# Designing a minibinder for a bacterial DUF1905 protein

The target is a bacterial DUF1905 domain-containing protein.

Target sequence: MIDLNYEFEAELWPYYFQTAVEGPAPATPWVFLTMPAEASDEIRFFKKTRTGFGSVKLTITIGATTWKTSGFPSKEHNAFIIPVKKDVRKAEGITLGDRVAVQVHVALDPF

Starting binder: DNEPYVFAMLAFVLNQLLYVYYPDDEEEFKKKLKKVFKKMKKQFPNASDEEIKDVIELAKDQL

Co-folded model of the target and the binder:
Amino acid sequence: MIDLNYEFEAELWPYYFQTAVEGPAPATPWVFLTMPAEASDEIRFFKKTRTGFGSVKLTITIGATTWKTSGFPSKEHNAFIIPVKKDVRKAEGITLGDRVAVQVHVALDPF
Amino acid sequence: DNEPYVFAMLAFVLNQLLYVYYPDDEEEFKKKLKKVFKKMKKQFPNASDEEIKDVIELAKDQL
Repeated sequence: MIDLNYEFEAELWPYYFQTAVEGPAPATPWVFLTMPAEASDEIRFFKKTRTGFGSVKLTITIGATTWKTSGFPSKEHNAFIIPVKKDVRKAEGITLGDRVAVQVHVALDPF
Repeated sequence: DNEPYVFAMLAFVLNQLLYVYYPDDEEEFKKKLKKVFKKMKKQFPNASDEEIKDVIELAKDQL
């Protein structure tokens, strides 16, 4: 078991979905933050087995809220991007454009 | 082209759920989710089953 821990600040940014061909589009965008490239490189270095597109399970803390989610690889950012769910944003009173202090814990299985 | 794969998967799942059906029936909703999972495997063959499940759960949180 390899345990990695990171602390950083990140800005919340939006992804606006393309409108569906037919039917209603979601009214609000998804919200993400970007993990630092150096931390992302370290996670990729210690990950022994790549599954699928190479996402990684994370435990993430913002303010008083801790939850589990996935970091998704982003070629554009050369880093993992992390979704910040609506109920977390409501609980912490944060919104798009806010810079937030983030703690990330990654437990990597050596096999 | 530079868009992370997760966005394409989320858009696909939301389109499937919003476009096709808004069930009052939990059993019908479960059947719809099984069809969406199968469609996701065909549309995104490089994604792991766990990645597909994670993306479906993220999309449901937006509904």

Every structure and binding outcome here is a computational prediction, not a measurement.

## Around target F53, F72 and W30

How is binding affected by Y5G/E51A?

Result: Negatively, in the prediction, so the starting binder remains the current lead. Binder Y5 and E51 both rest against target F53, and E51 hydrogen-bonds to the F53 backbone and target S55. Glycine and alanine offer no side-chain hydrogen bonds and little surface, which may explain why this design has no reliable pose.

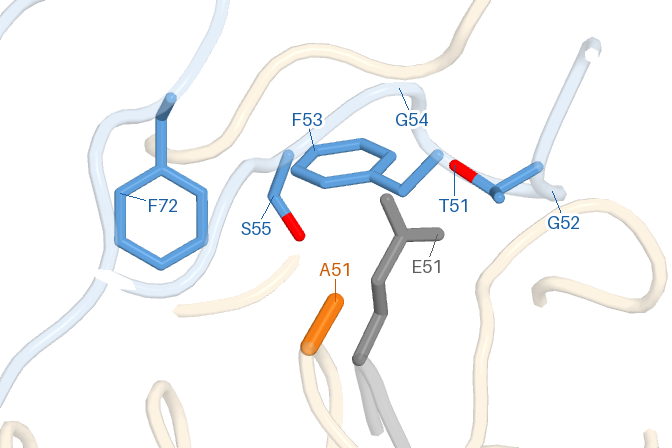
E51A near target G52, F53 and S55, with the old side chain gray, the new one orange and target residues blue, as in all close-ups. Only one of the repeated predictions is pictured each time, with dashes for its possible hydrogen bonds; the text goes by what most predictions agree on, which may be fewer bonds.

Does E50T/V55D cost us anything in binding?

Result: Yes, the predicted loss is large. In helix 3, binder E50 forms a salt bridge with target K57, while V55 lies against target F72. No convincing pose emerges. Removing a charge pair and pushing a carboxylate toward an aromatic ring could both hurt.

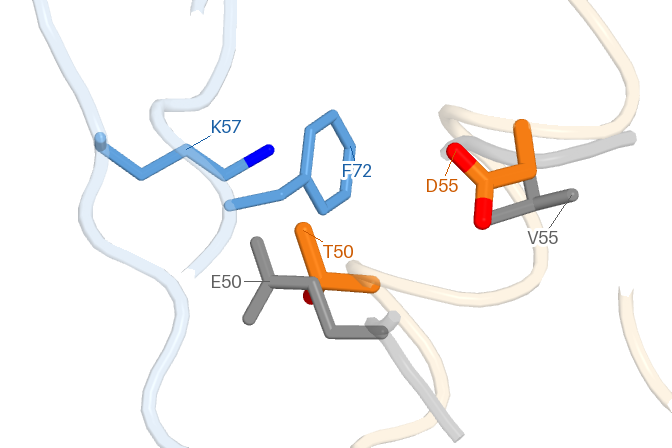
E50T/V55D near target K57 and F72, overlaid on the earlier pose.

What's the verdict on N2R/V55L?

Result: Unfavorable, with weaker predicted binding. Binder R2 only grazes target R50, where N2 had no stable partner. L55 keeps target F72 and adds F53, so the contacts don't explain the loss.

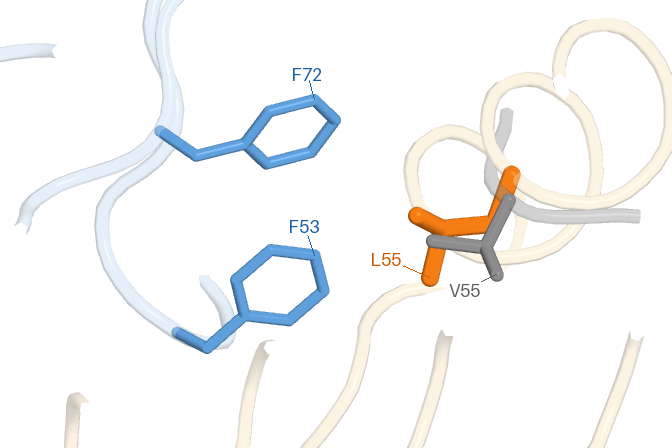
V55L beside target F53 and F72.

How does binding respond to A11F/L18Y/Q62W?

Result: It is predicted to weaken. Binder F11 adds target Q18 to its F17 contact, and Y18 trades target P26 for G23 and P24. Binder W62 keeps target W30, reaches P26 and hydrogen-bonds to T28. Extra contact evidently need not mean a better fit.

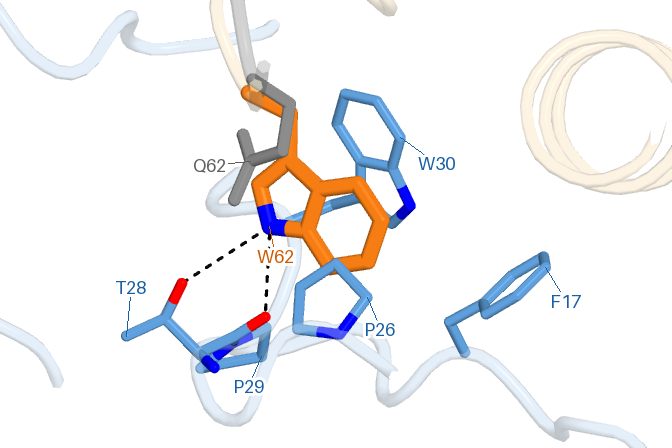
Q62W near target P26, T28 and W30.

Does E51K cost us any binding?

Result: Yes, a great deal in the model. The binder no longer docks convincingly. Lysine reverses the charge and cannot accept hydrogen bonds, probably making it a poor partner for the target's F53 backbone and S55.

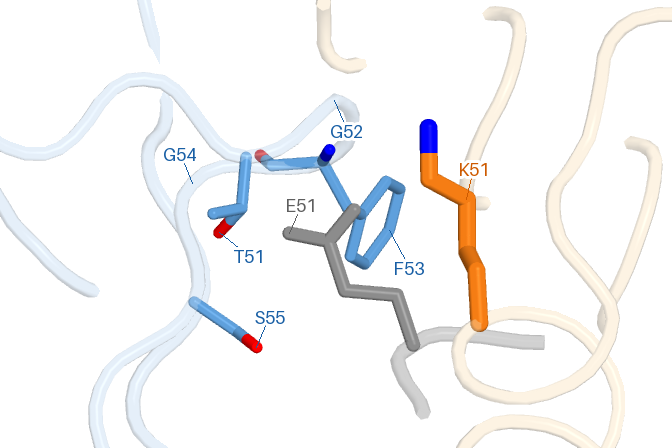
E51K beside target G52, F53 and S55.

What's the verdict on L10F/L58I?

Result: Favorable, with stronger predicted binding, and this design becomes the current lead. In helix 1, binder L10 touched target F17 and W30; F10 also reaches F32 and F72. Binder I58 keeps target F72 and P83 but leaves W30. The ring plausibly fills this aromatic pocket better, though neither change is tested alone.

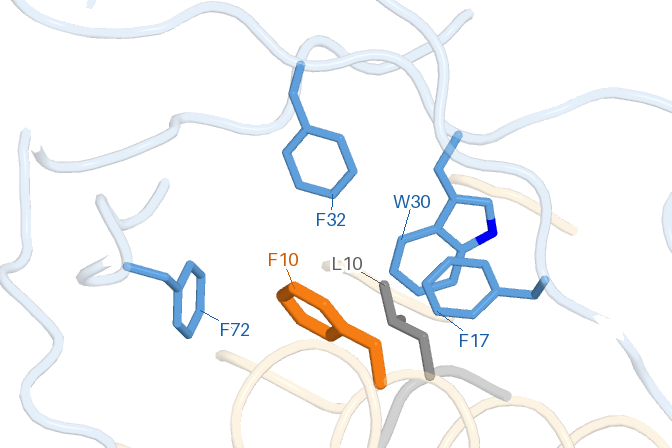
L10F among target F17, W30, F32 and F72.

## The binder's ends and nearby helix positions

How is binding affected by N15F/Q62Y?

Result: Negatively, the model suggests. Binder N15 brushed target A20, whereas F15 finds no lasting partner. Y62 stays on target W30 and hydrogen-bonds to the V31 backbone, but binder L14 and L18 lose target T19. Both designs with an aromatic at 62 fall short, although each carries other changes.

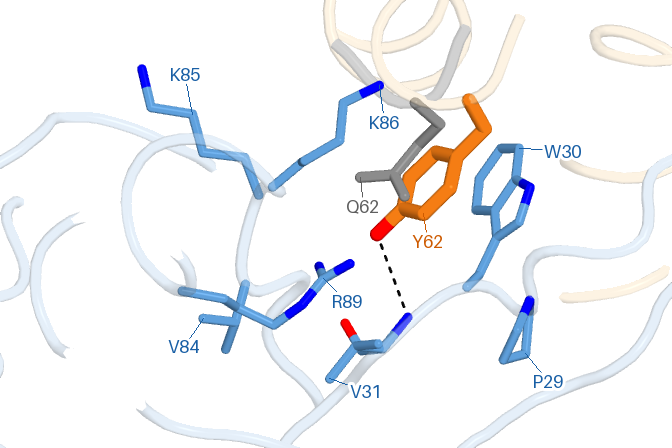
Q62Y near target W30 and V31.

Is there a binding cost to E3Y?

Result: Yes, predicted binding drops. Binder E3 touched target S74 and E76, hydrogen-bonding to the E76 backbone despite their like charges. Y3 lies against target P73 and K75 instead. The lost hydrogen bond, along with binder F44 and N46 leaving target F53 and G52, may outweigh any relief from repulsion.

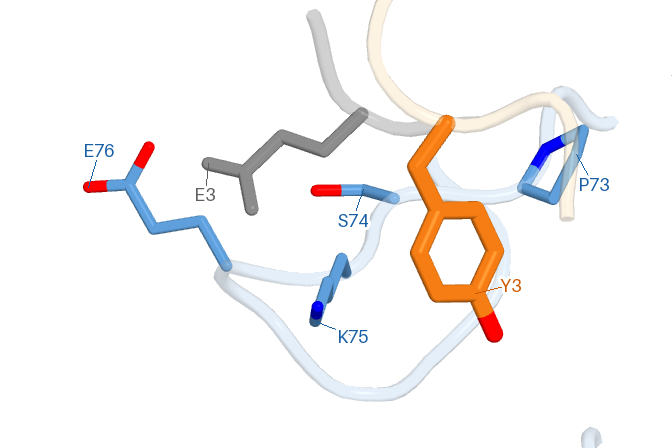
E3Y beside target P73, S74, K75 and E76.

What's the verdict on V6I?

Result: Indifferent, with no real change predicted, so V6 stays. Isoleucine keeps valine's contact with target F72 and extends to P73. The site seems to tolerate an extra carbon without rewarding it.

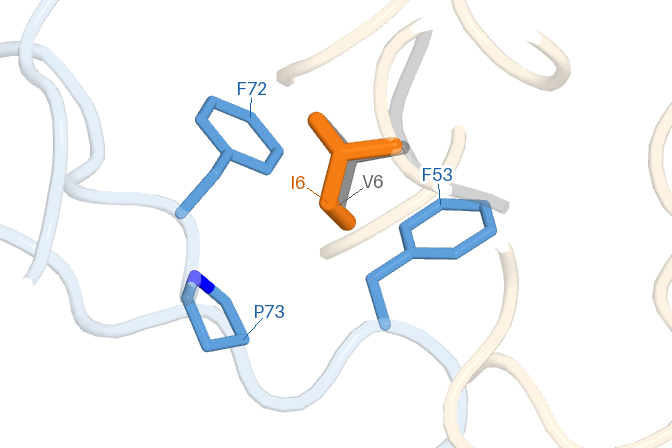
V6I against target F72 and P73.

## The target's F53 loop and aromatic pocket

How does binding respond to E51L?

Result: It falls sharply in the prediction, leaving no dependable pose. Leucine could cover target F53, but cannot reproduce glutamate's hydrogen bonds to that residue's backbone and S55. Hydrophobic bulk appears to be no substitute.

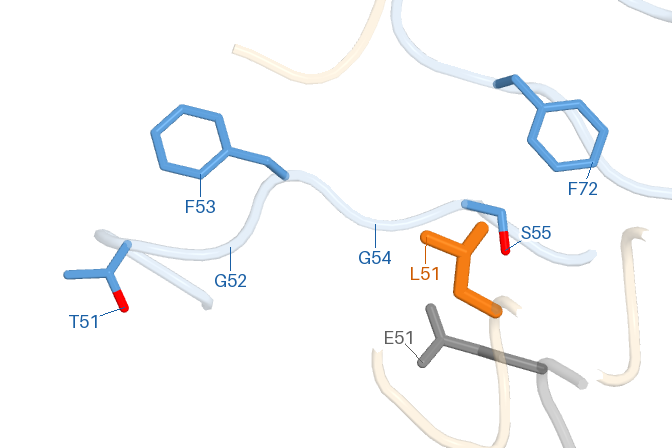
E51L near target F53 and S55.

Does F10L/L14E cost us anything?

Result: Yes, much predicted binding is lost. Of the pocket that F10 filled, L10 retains only target W30. Binder L14 lay against target F17, T19 and W30, while E14 has no steady contact. The pose moves, and binder F7 loses target F17 and F32. A smaller side chain and a new charge probably both suit this oily surface poorly.

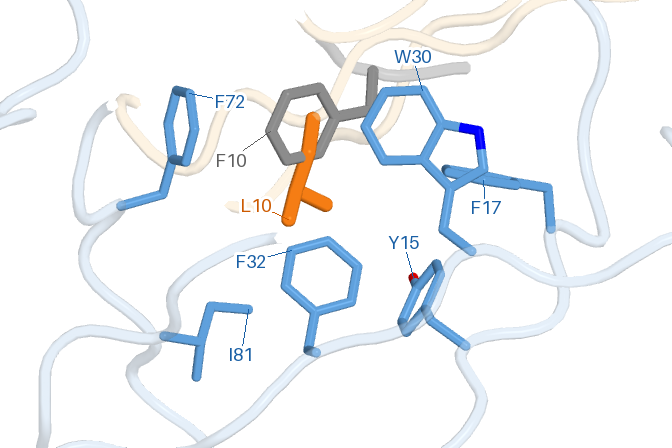
F10L among target F17, W30, F32 and F72.

What's the verdict on Y5Q/E51D?

Result: Very unfavorable, with far weaker predicted binding. Binder D51 preserves the hydrogen bonds to the target's F53 backbone and S55. However, neither it nor Q5 rests on F53 as their predecessors did, and binder I52 and V55 lose F53 too. Hydrogen bonds without the surrounding packing seem insufficient.

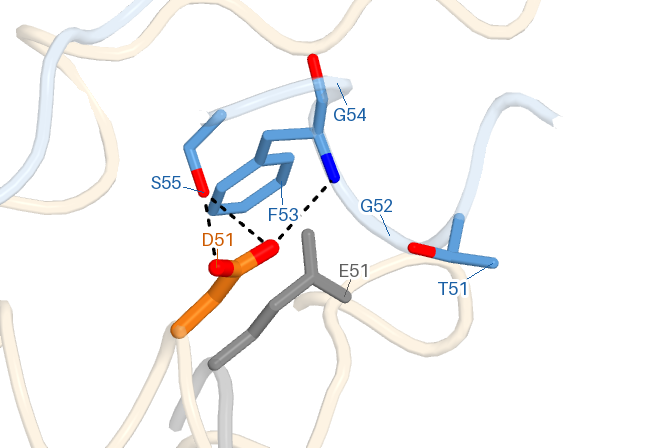
E51D beside target F53 and S55.

## Along target W30 and R50

How is binding affected by Q62N?

Result: Positively, in the prediction, and N62 joins the current lead. Glutamine and asparagine both sit against target W30, so the contacts don't explain the gain. A compact side chain may simply fit better at the end of helix 3.

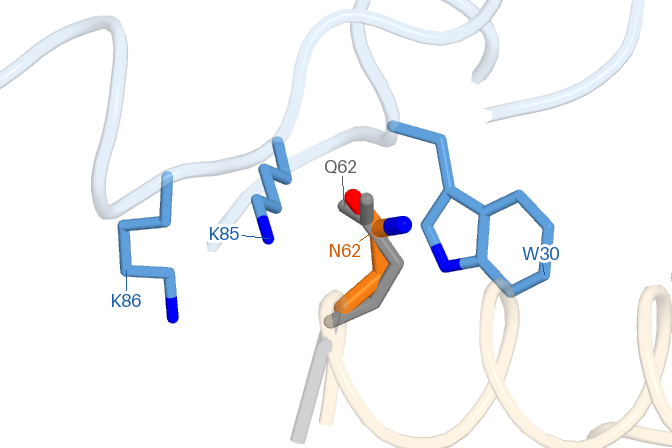
Q62N near target W30, K85 and K86.

Do we lose binding with F10L/F44Y?

Result: Yes, the predicted drop is steep. Binder L10 holds target W30 and F32 but gives up F17 and F72, and Y44 loses the target F53 contact that F44 made. Both designs reverting to L10 shift the pose, suggesting that F10 helps seat helix 1.

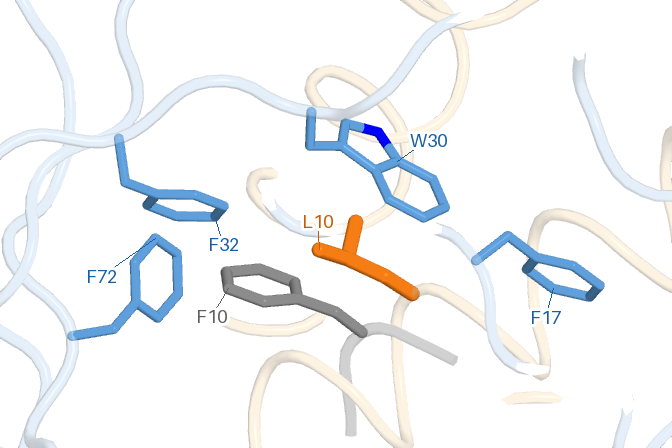
F10L facing target F17, W30, F32 and F72.

What's the verdict on E3Y/Y21H/F44Y?

Result: Favorable, with stronger predicted binding, and all three changes enter the current lead. Binder E3 by now touched only target G54. Y3 spreads across target R50, T51, F53, G54 and P73, and hydrogen-bonds to the R50 backbone. Binder Y44 keeps target F53, while position 21 has no stable contact before or after.

Alone in an earlier lead, E3Y lay differently and weakened predicted binding. Its value therefore seems to depend on context, and it cannot take sole credit.

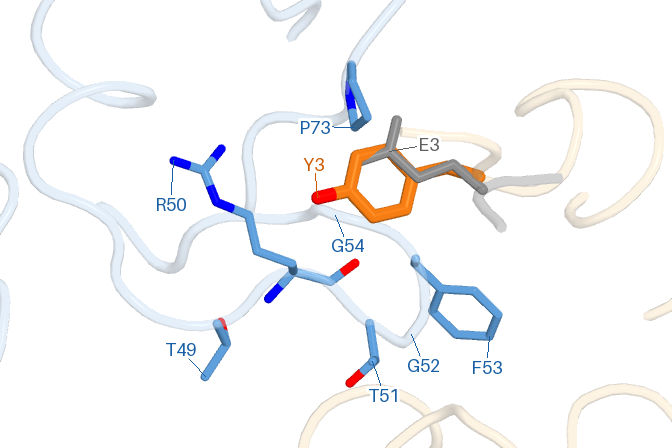
E3Y along target R50, T51, F53, G54 and P73.

## Helix 3 and its flanking loops

How does binding respond to E50D/A59D/L63V?

Result: It is predicted to weaken greatly. The shorter binder D50 loses the salt bridge to target K57, and D59 puts a charge where alanine met target W30. V63 loses the backbone hydrogen bond that L63 made to target K86. Binder Y3 also leaves target R50 and G54, so several losses may contribute.

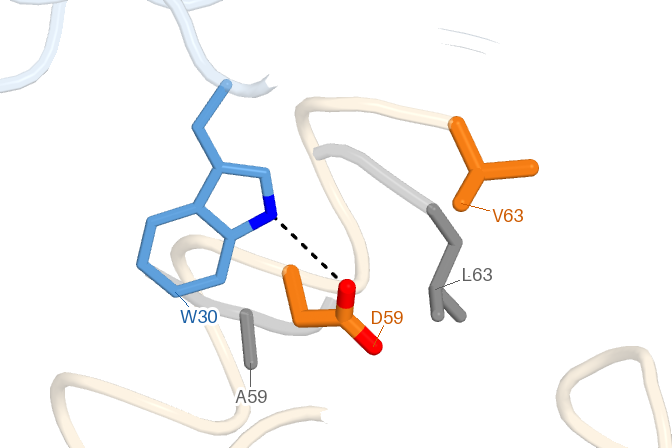
A59D and L63V, shown with target W30.

Does Y19Q/V55I/A59M cost us anything?

Result: Yes, the computed loss is large. Binder Q19 gives up tyrosine's faint contact with target E22 and G23. I55 keeps target F72 but loses F53, M59 stays on target W30, and binder Y3 again leaves target R50 and G54. Larger side chains may unsettle helix 3, though no single change can be blamed.

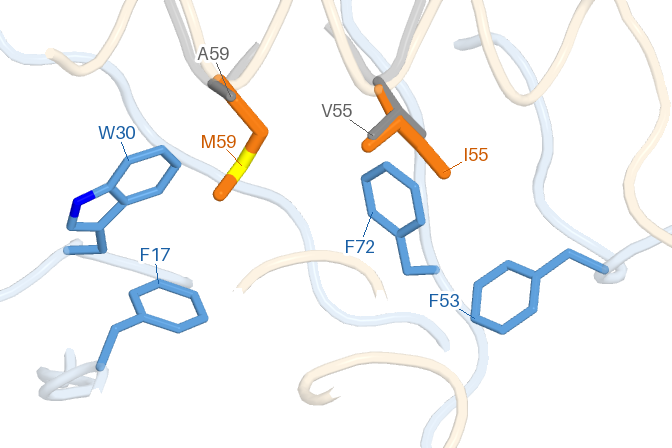
V55I and A59M near target W30, F53 and F72.

What's the verdict on V6T/E51M/I58L?

Result: Strongly unfavorable in the model, with no trustworthy pose. Threonine adds polarity where binder V6 met target F72, and leucine alters the shape that I58 presented to target F72 and P83. Methionine cannot replace E51's hydrogen bond to the target F53 backbone, a likely contributor given the other designs changing that position.

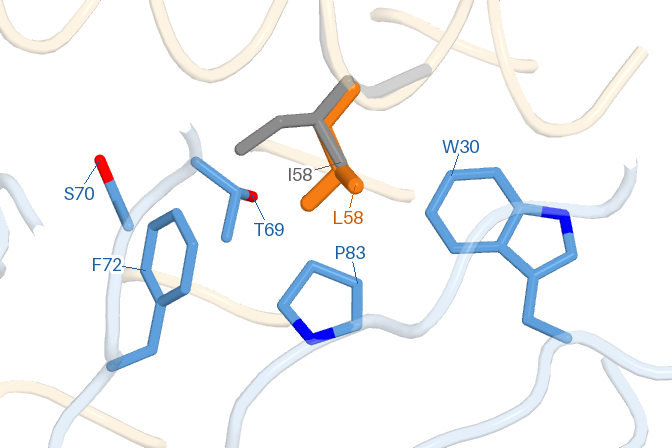
I58L near target W30, F72 and P83, overlaid on the earlier pose.

How is binding affected by N46D?

Result: It isn't, really, as far as the prediction shows, so N46 stays. Either binder residue hydrogen-bonds to target G52 backbone to backbone, which probably makes the side chain less important.

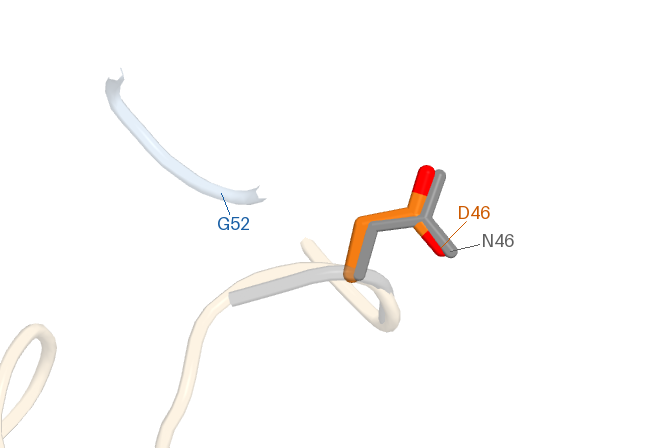
N46D beside target G52.

## What the target wants

The best design carries E3Y/L10F/Y21H/F44Y/L58I/Q62N. It has a confidently modelled interface and far better predicted binding than the starting binder.

Final sequence: DNYPYVFAMFAFVLNQLLYVHYPDDEEEFKKKLKKVFKKMKKQYPNASDEEIKDVIEIAKDNL

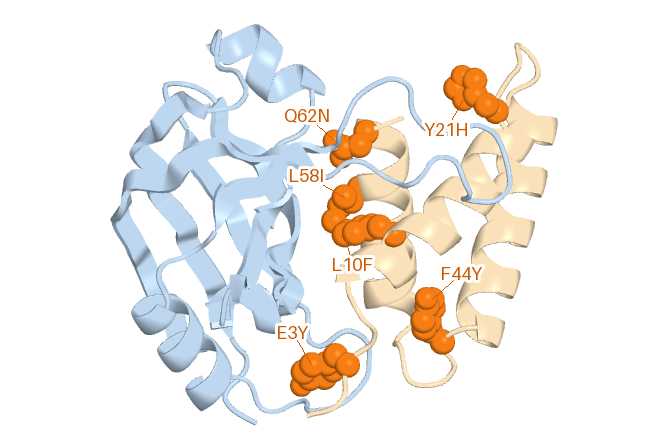
The final complex, with the target pale blue, the binder pale orange and changed side chains as orange spheres.

The predictions favor hydrophobic side chains on helix 1. Binder F10 spans target F17, W30, F32 and F72, supported by binder F7 against target W13, Y15, F32 and I81, and binder L14 against target F17 and W30. Valine or isoleucine serves at binder position 6.

Target F53 is best surrounded by nonpolar surface, here from binder Y3, M9, Y44, I52 and V55, though tyrosine at 3 appears only conditionally useful. Glutamate at binder position 51 combines packing with a hydrogen bond to the F53 backbone, and every design replacing it has weaker predicted binding.

Elsewhere on helix 3, the models favor modest side chains: V55 and I58 against target F72, and A59 and N62 against target W30. Binder E50 and D54 pair with target K57, and binder D61 with target K85.

The predictions argue against replacing binder E51, shrinking F10 or shortening E50. With less certainty about individual changes, they also discourage charges at binder positions 14, 55 and 59, and extra bulk at 55, 59 and 62.